Interviewer: What surface does the binder cover?

Designer: A helical patch on a tetratricopeptide repeat protein from Cryobacterium, where a phenylalanine and several leucines lie beside charged side chains. All structures and binding outcomes here are computed, not measured.

Interviewer: The target sequence is: MHEWTRLAAYARQHRGKVYFDQGNFDGALADFTAAVFLREKDGADADELDSSLLAVAVVESHIAARGLPA

The starting nanobody is: EVQLLESGGGEVQPGGSLRLSCAASGFTGTVALMSWYRQAPGKQREWVSTITDSGWTSYAESVKGRFTISRDNAKNTLYLQMSSLRAEDTAVYYCATKAIYTDPGYSLKVKRYWGQGTLVTVKP

The two are predicted to dock like this:
């Protein structure tokens, strides 16, 4: 189900953005990572996959900053 | 220059096992994910499995329970352990990566790289 996979990735990406804006970085990471896997499954070079990968990198930087001294 | 070098393909009987390797070199950024794809004669390339640099894995339904992906981050080497092989697993298997770079303009970029492929033949 190629089209359903694309819709699922889209939904995960958008919920991840909502979680990110709420400061729920663990929830955002889970959703962005799910979008990465769904988009990788669906195609090799889609710009959407790149967007999900960059979102993961940004969220990971925020999570790493929680562990650093102020 | 970036290079991906697959090895481990060959001929095998149904029910047999093979281990594929992909040695990745020449990357200056983070290799965010590494994947296996396959392409059978006359078919479109299909995704098989992906592993992230943090060790999360996902598999195509057709290979779950039979194939195991792993990576050695120190060597930038990707593996695919294939078991219980079937005729429908016959394909050229490709290693693929996505790497994240900081561009000269200080923006993050993502780039995909492909290997040349290694042939796996499961005899009838």
């Amino acid at each position: 189900m190629h089209e359903w996979t694309r819709l699922a990735a889209y939904a995960r990406q958008h919920r991840g953005k909502v979680y990110f804006d709420q400061g729920n970085f663990d929830g955002a990471l889970a959703d962005f990572t799910a979008a990465v896997f769904l988009r990788e499954k669906d195609g090799a070079d889609a710009d959407e996959l790149d967007s999900s990968l960059l979102a993961v990198a940004v969220v990971e930087s925020h999570i790493a900053a929680r562990g650093l001294p102020a | 220059e970036v290079q991906l070098l697959e090895s481990g393909g060959g001929e095998v009987q149904p029910g047999g096992s093979l281990r594929l390797s992909c040695a990745a070199s020449g990357f200056t950024g983070t290799v965010a994910l590494m994947s296996w794809y396959r392409q059978a004669p006359g078919k479109q390339r299909e995704w098989v499995s992906t592993i992230t640099d943090s060790g999360w894995t996902s598999y195509a339904e057709s290979v779950k329970g039979r194939f195991t992906i792993s990576r050695d981050n120190a060597k930038n080497t990707l593996y695919l352990q294939m078991s219980s092989l079937r005729a429908e697993d016959t394909a050229v298997y490709y290693c693929a990566t996505k790497a994240i770079y900081t561009d000269p303009g200080y923006s993050l970029k993502v780039k995909r790289y492909w290997g040349q492929g290694t042939l796996v033949t499961v005899k009838p």

Numbering runs sequentially along each chain, with no antibody scheme. Swaps are in the binder, and each variant is compared with the baseline, the best design so far. What about L to N at position 33 with L to I at position 108?

Designer: L33 in CDR1 rests against target E40 and L53, and L108 in CDR3 against target L54. The variant is predicted to bind much more weakly. No reliable pose emerges, but polar asparagine may suit the target's L53 poorly.

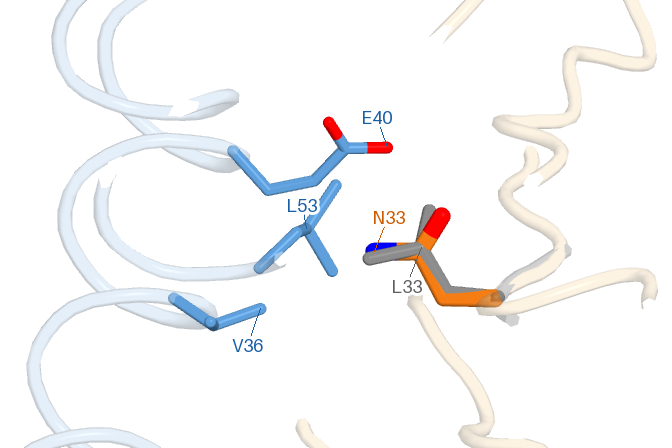
L to N at position 33, overlaid on the baseline pose near target V36, E40 and L53, with the old side chain gray, the new orange and target residues blue. Dashes in these pictures mark polar contacts in a single prediction; some don't hold up in repeat predictions, and the text doesn't count them.

Interviewer: S to G at position 35, with R to H at position 112?

Designer: S35 in CDR1 hydrogen-bonds to target E40, and R112 in CDR3 forms a salt bridge with it. The pair is predicted to be damaging. Placement is uncertain, though losing a hydroxyl and a positive charge probably leaves that carboxylate short of partners.

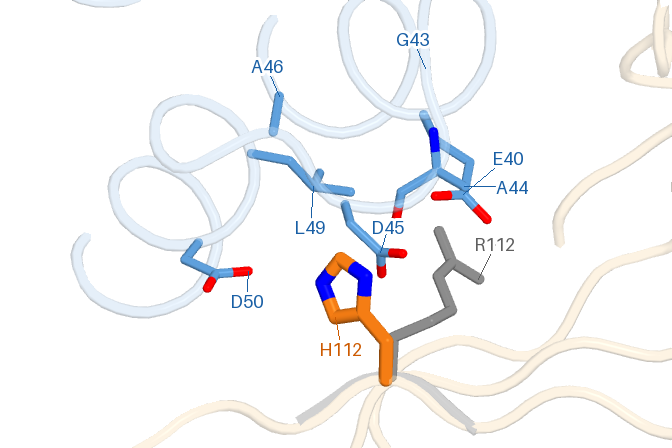
R to H at position 112, overlaid near target E40, L49 and D50.

Interviewer: W to L at position 56, with R to M at position 112?

Designer: W56 in CDR2 covers target T33 and F37, while R112 pairs with target E40. Predicted binding is weaker, without a dependable pose. Methionine cannot form a salt bridge, which may contribute.

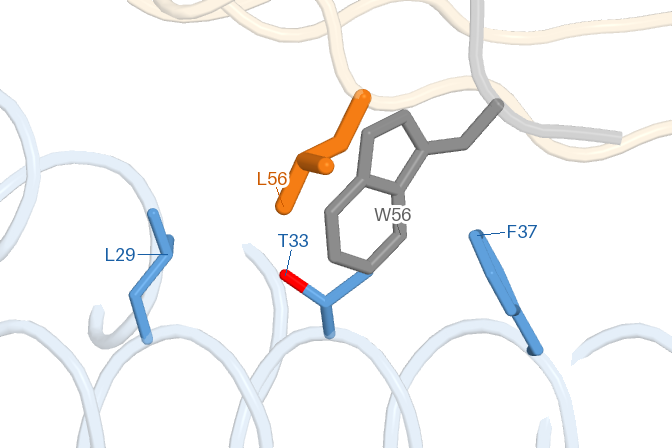
W to L at position 56, near target L29, T33 and F37.

Interviewer: And W to L at position 56 with L to W at position 108?

Designer: The old residues meet target T33 and F37, and target L54, respectively. This variant is predicted to bind more weakly. Its contacts are unclear, and neither swap can be singled out.

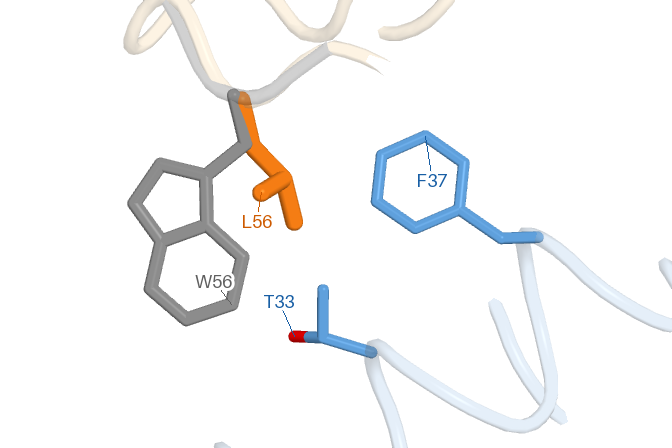
W to L at position 56, overlaid near target T33 and F37.

Interviewer: L to F at position 108 alone?

Designer: Replacing that leucine against target L54 is predicted to be severely damaging. There is no trustworthy pose, but a rigid aromatic ring may fit poorly there.

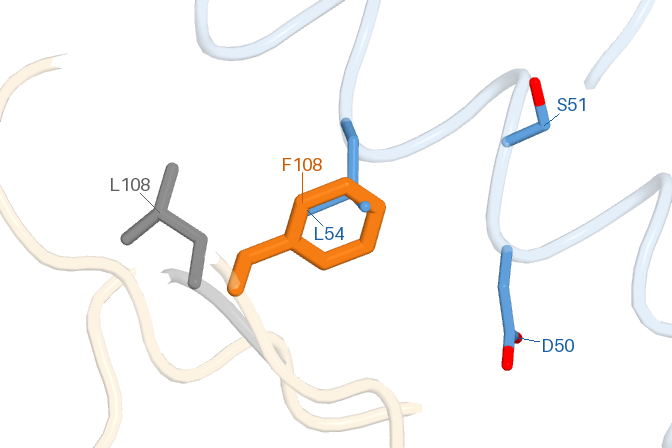
L to F at position 108, overlaid near target D50, S51 and L54.

Interviewer: S to E at position 58, with K to Y at position 98?

Designer: S58 in CDR2 touches target F37. K98 in CDR3 lies along target L49 and L53 and forms a salt bridge with D50. Modelled binding weakens, and the arrangement is unresolved. Losing that bridge or putting a charge beside the ring could be responsible.

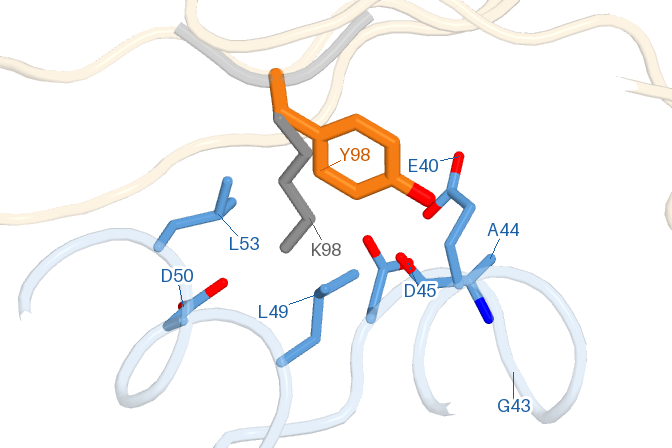
K to Y at position 98, overlaid near target L49, D50 and L53.

Interviewer: What does T to N at position 50 do?

Designer: T50 in CDR2 sits against target F37. The variant is predicted to bind far more weakly. It cannot be placed reliably, but threonine's methyl group plausibly suits the ring better than a polar amide does.

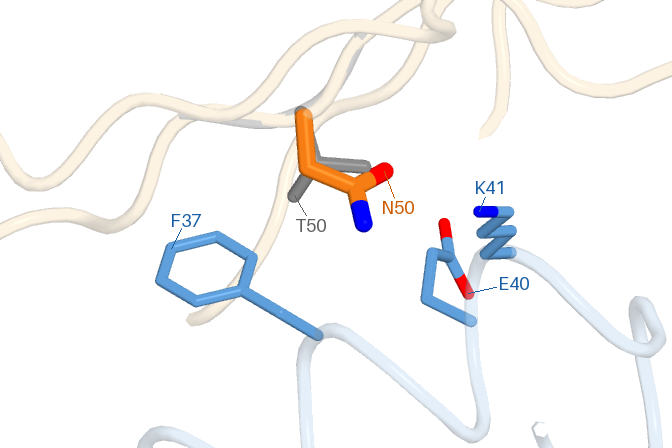
T to N at position 50, overlaid near target F37, E40 and K41.

Interviewer: W to F at position 56, with R to N at position 112?

Designer: W56 contacts target T33 and F37, and R112 bridges to target E40. Together the swaps are predicted to be damaging, with no settled pose. Every variant replacing R112 fares worse, suggesting that its charge matters, though each carries a second swap.

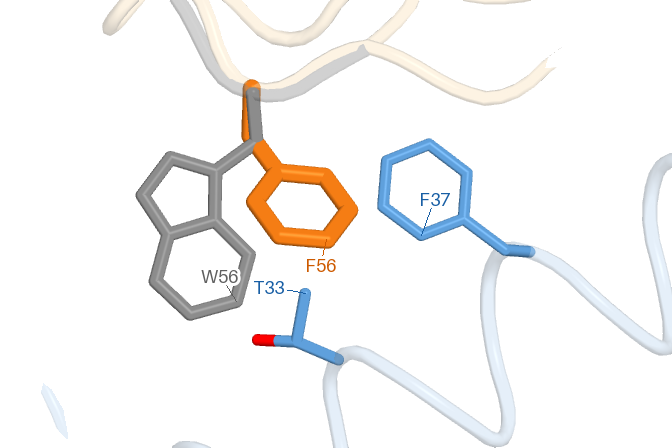
W to F at position 56, overlaid near target T33 and F37.

Interviewer: T to F at position 50, with T to M at position 52?

Designer: Both CDR2 threonines lean on target F37. This design is predicted to bind more weakly. Its geometry is uncertain, but two larger side chains might crowd the ring.

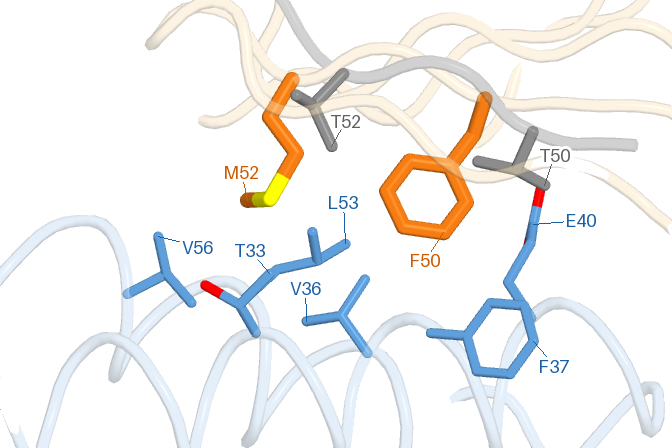
T to F at position 50 and T to M at position 52, near target V36, F37 and E40.

Interviewer: V to I at position 31, with T to L at position 52?

Designer: V31 in CDR1 has no consistent target contact, while T52 touches target F37. The variant is predicted to bind much more tightly and becomes the baseline. I31 still lacks a steady contact, and L52 stays against F37. Leucine probably offers the ring more nonpolar surface, although the two swaps are not separated.

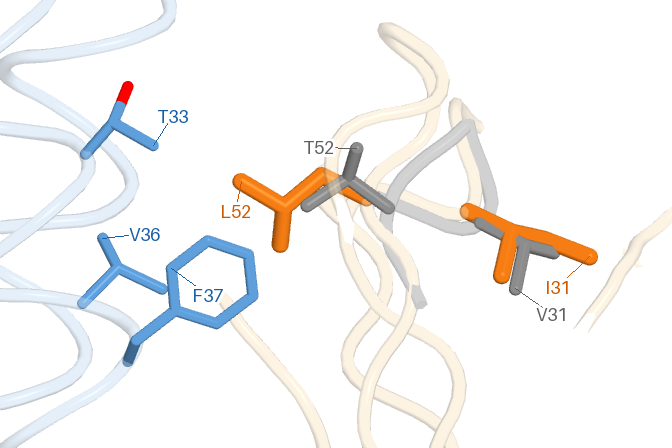
T to L at position 52 and V to I at position 31, with target T33, V36 and F37.

Interviewer: T to V at position 57, with I to W at position 100?

Designer: T57 in CDR2 grazes target F37, and I100 in CDR3 presses on target L54. The combination is predicted to be strongly damaging. No clear pose results, and tryptophan may simply be too bulky there.

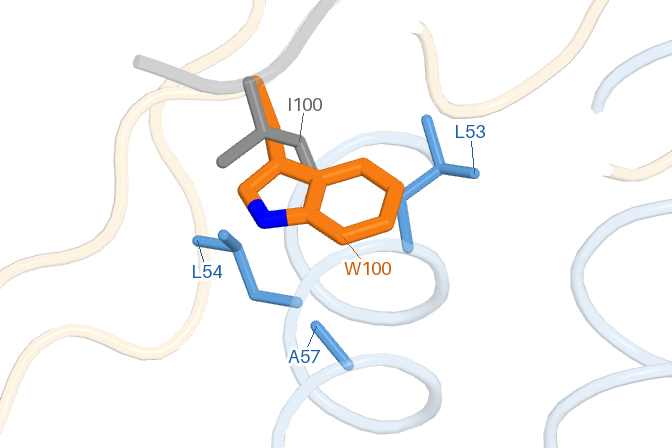
I to W at position 100, overlaid near target L53, L54 and A57.

Interviewer: L to S at position 33, with L to I at position 52?

Designer: L33 meets target E40 and L53, and L52 meets target F37. Predicted binding is far weaker, and the new contacts are unknown. Both variants with a polar residue at 33 fare badly, hinting at a need for nonpolar packing, but isoleucine's different branching could also matter.

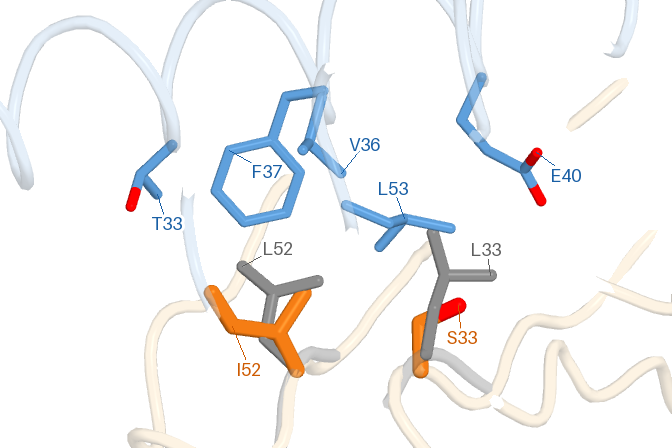
L to I at position 52 and L to S at position 33, overlaid near target F37, E40 and L53.

Interviewer: S to R at position 35, with V to W at position 110?

Designer: S35 hydrogen-bonds to target E40, and V110 in CDR3 sits against target D50 and L54. The variant is predicted to bind much more weakly. It has no convincing placement, perhaps because both new side chains need much more room.

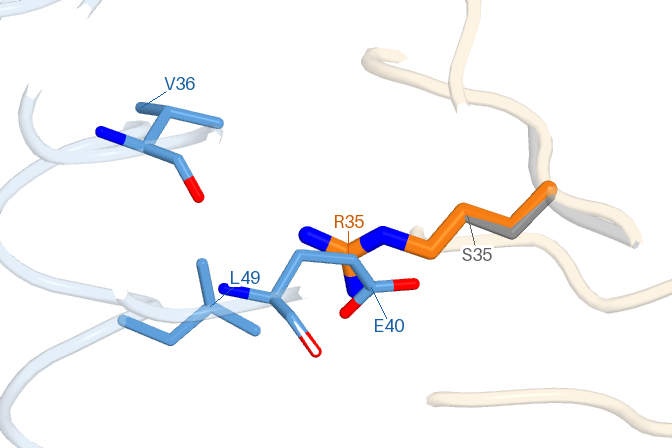
S to R at position 35, overlaid near target V36, E40 and L49.

Interviewer: What about W to A at position 56?

Designer: The tryptophan spans target T33 and F37. The swap is predicted to be advantageous and joins the baseline. A56 touches only F37, while binder L52 gains a contact with target V36. Removing the large ring may let that leucine settle closer to the helix.

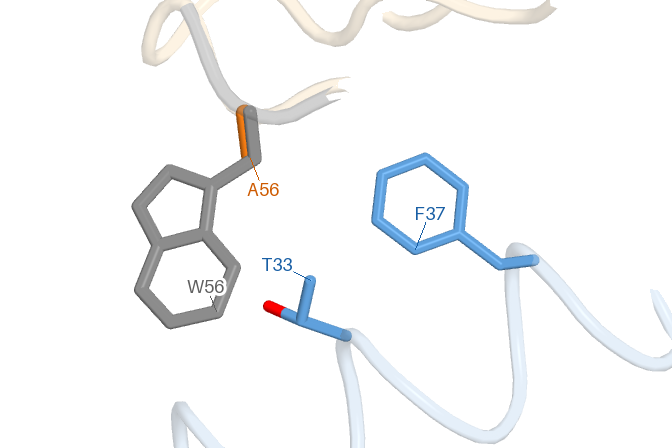
W to A at position 56, near target T33 and F37.

Interviewer: S to E at position 107?

Designer: S107 in CDR3 makes no lasting target contact. The swap is predicted to be tolerated, with little change, so the baseline keeps serine. Glutamate finds no steady partner either, which likely explains the result.

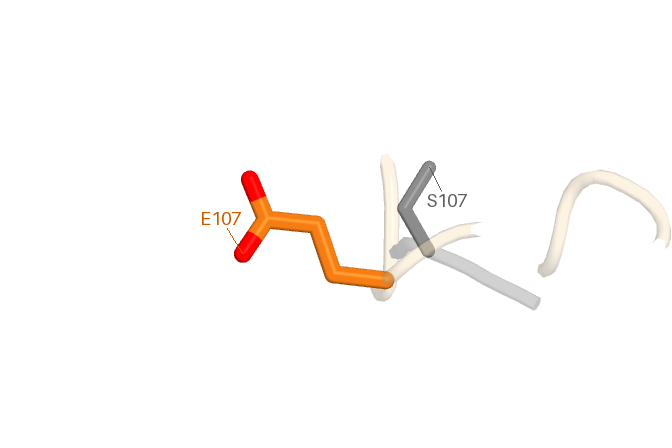
S to E at position 107, with no target residue close enough to draw.

Interviewer: T to I at position 57, with L to N at position 108?

Designer: T57 skims target F37, and L108 rests on target L54. Predicted binding is about the same, and neither swap is kept. I57 still skims F37 and N108 still meets L54, while binder T50 loses a contact with target E40. Asparagine is near leucine in size, so shape may matter more than polarity at 108.

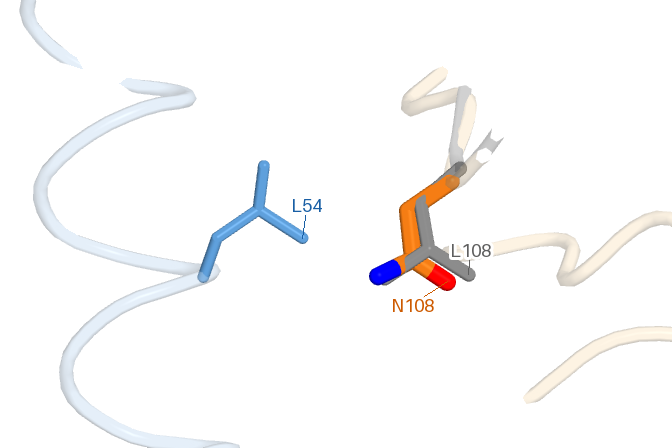
L to N at position 108, near target L54.

Interviewer: S to G at position 54, with A to I at position 99?

Designer: S54 in CDR2 just brushes target E60, and A99 in CDR3 has no regular target contact. The variant is predicted to bind more tightly, and both swaps enter the baseline. G54 still brushes E60 and I99 gains no steady partner, so the contacts do not explain the gain.

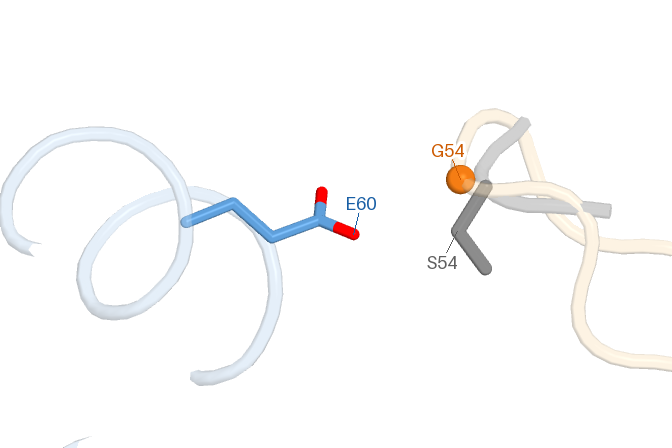
S to G at position 54, near target E60.

Interviewer: Which design is best overall?

Designer: The one carrying I31, L52, G54, A56 and I99, which is predicted to bind far more tightly than the start, with a confidently modelled interface. Its sequence is: EVQLLESGGGEVQPGGSLRLSCAASGFTGTIALMSWYRQAPGKQREWVSTILDGGATSYAESVKGRFTISRDNAKNTLYLQMSSLRAEDTAVYYCATKIIYTDPGYSLKVKRYWGQGTLVTVKP

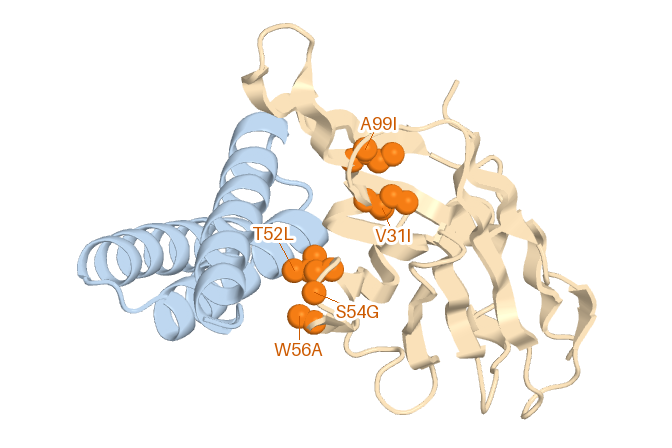
The whole final complex, with the target pale blue, the binder pale orange and side chains that differ from the start as orange spheres.

Interviewer: What does this target want from a binder?

Designer: Around target V36 and F37, the predictions favor compact, largely nonpolar packing from CDR2: threonine at 50, leucine at 52 and a small alanine at 56, alongside S58. They favor keeping partners for the target's acids, with hydrogen bonds from S35 and framework Y37 and a salt bridge from R112 to target E40, and another bridge from K98 to target D50. Aliphatic L33, I100 and V110 cover target L53 and L54, framework W47 meets target K41, and position 108 accepts leucine or asparagine.

The clearest things to avoid are asparagine at 50 and phenylalanine at 108. Less certainly, because those swaps come in pairs, the predictions also disfavor polar residues at 33, bulky ones at 35, 50, 100 or 110, and losing the positive charge at 98 or 112.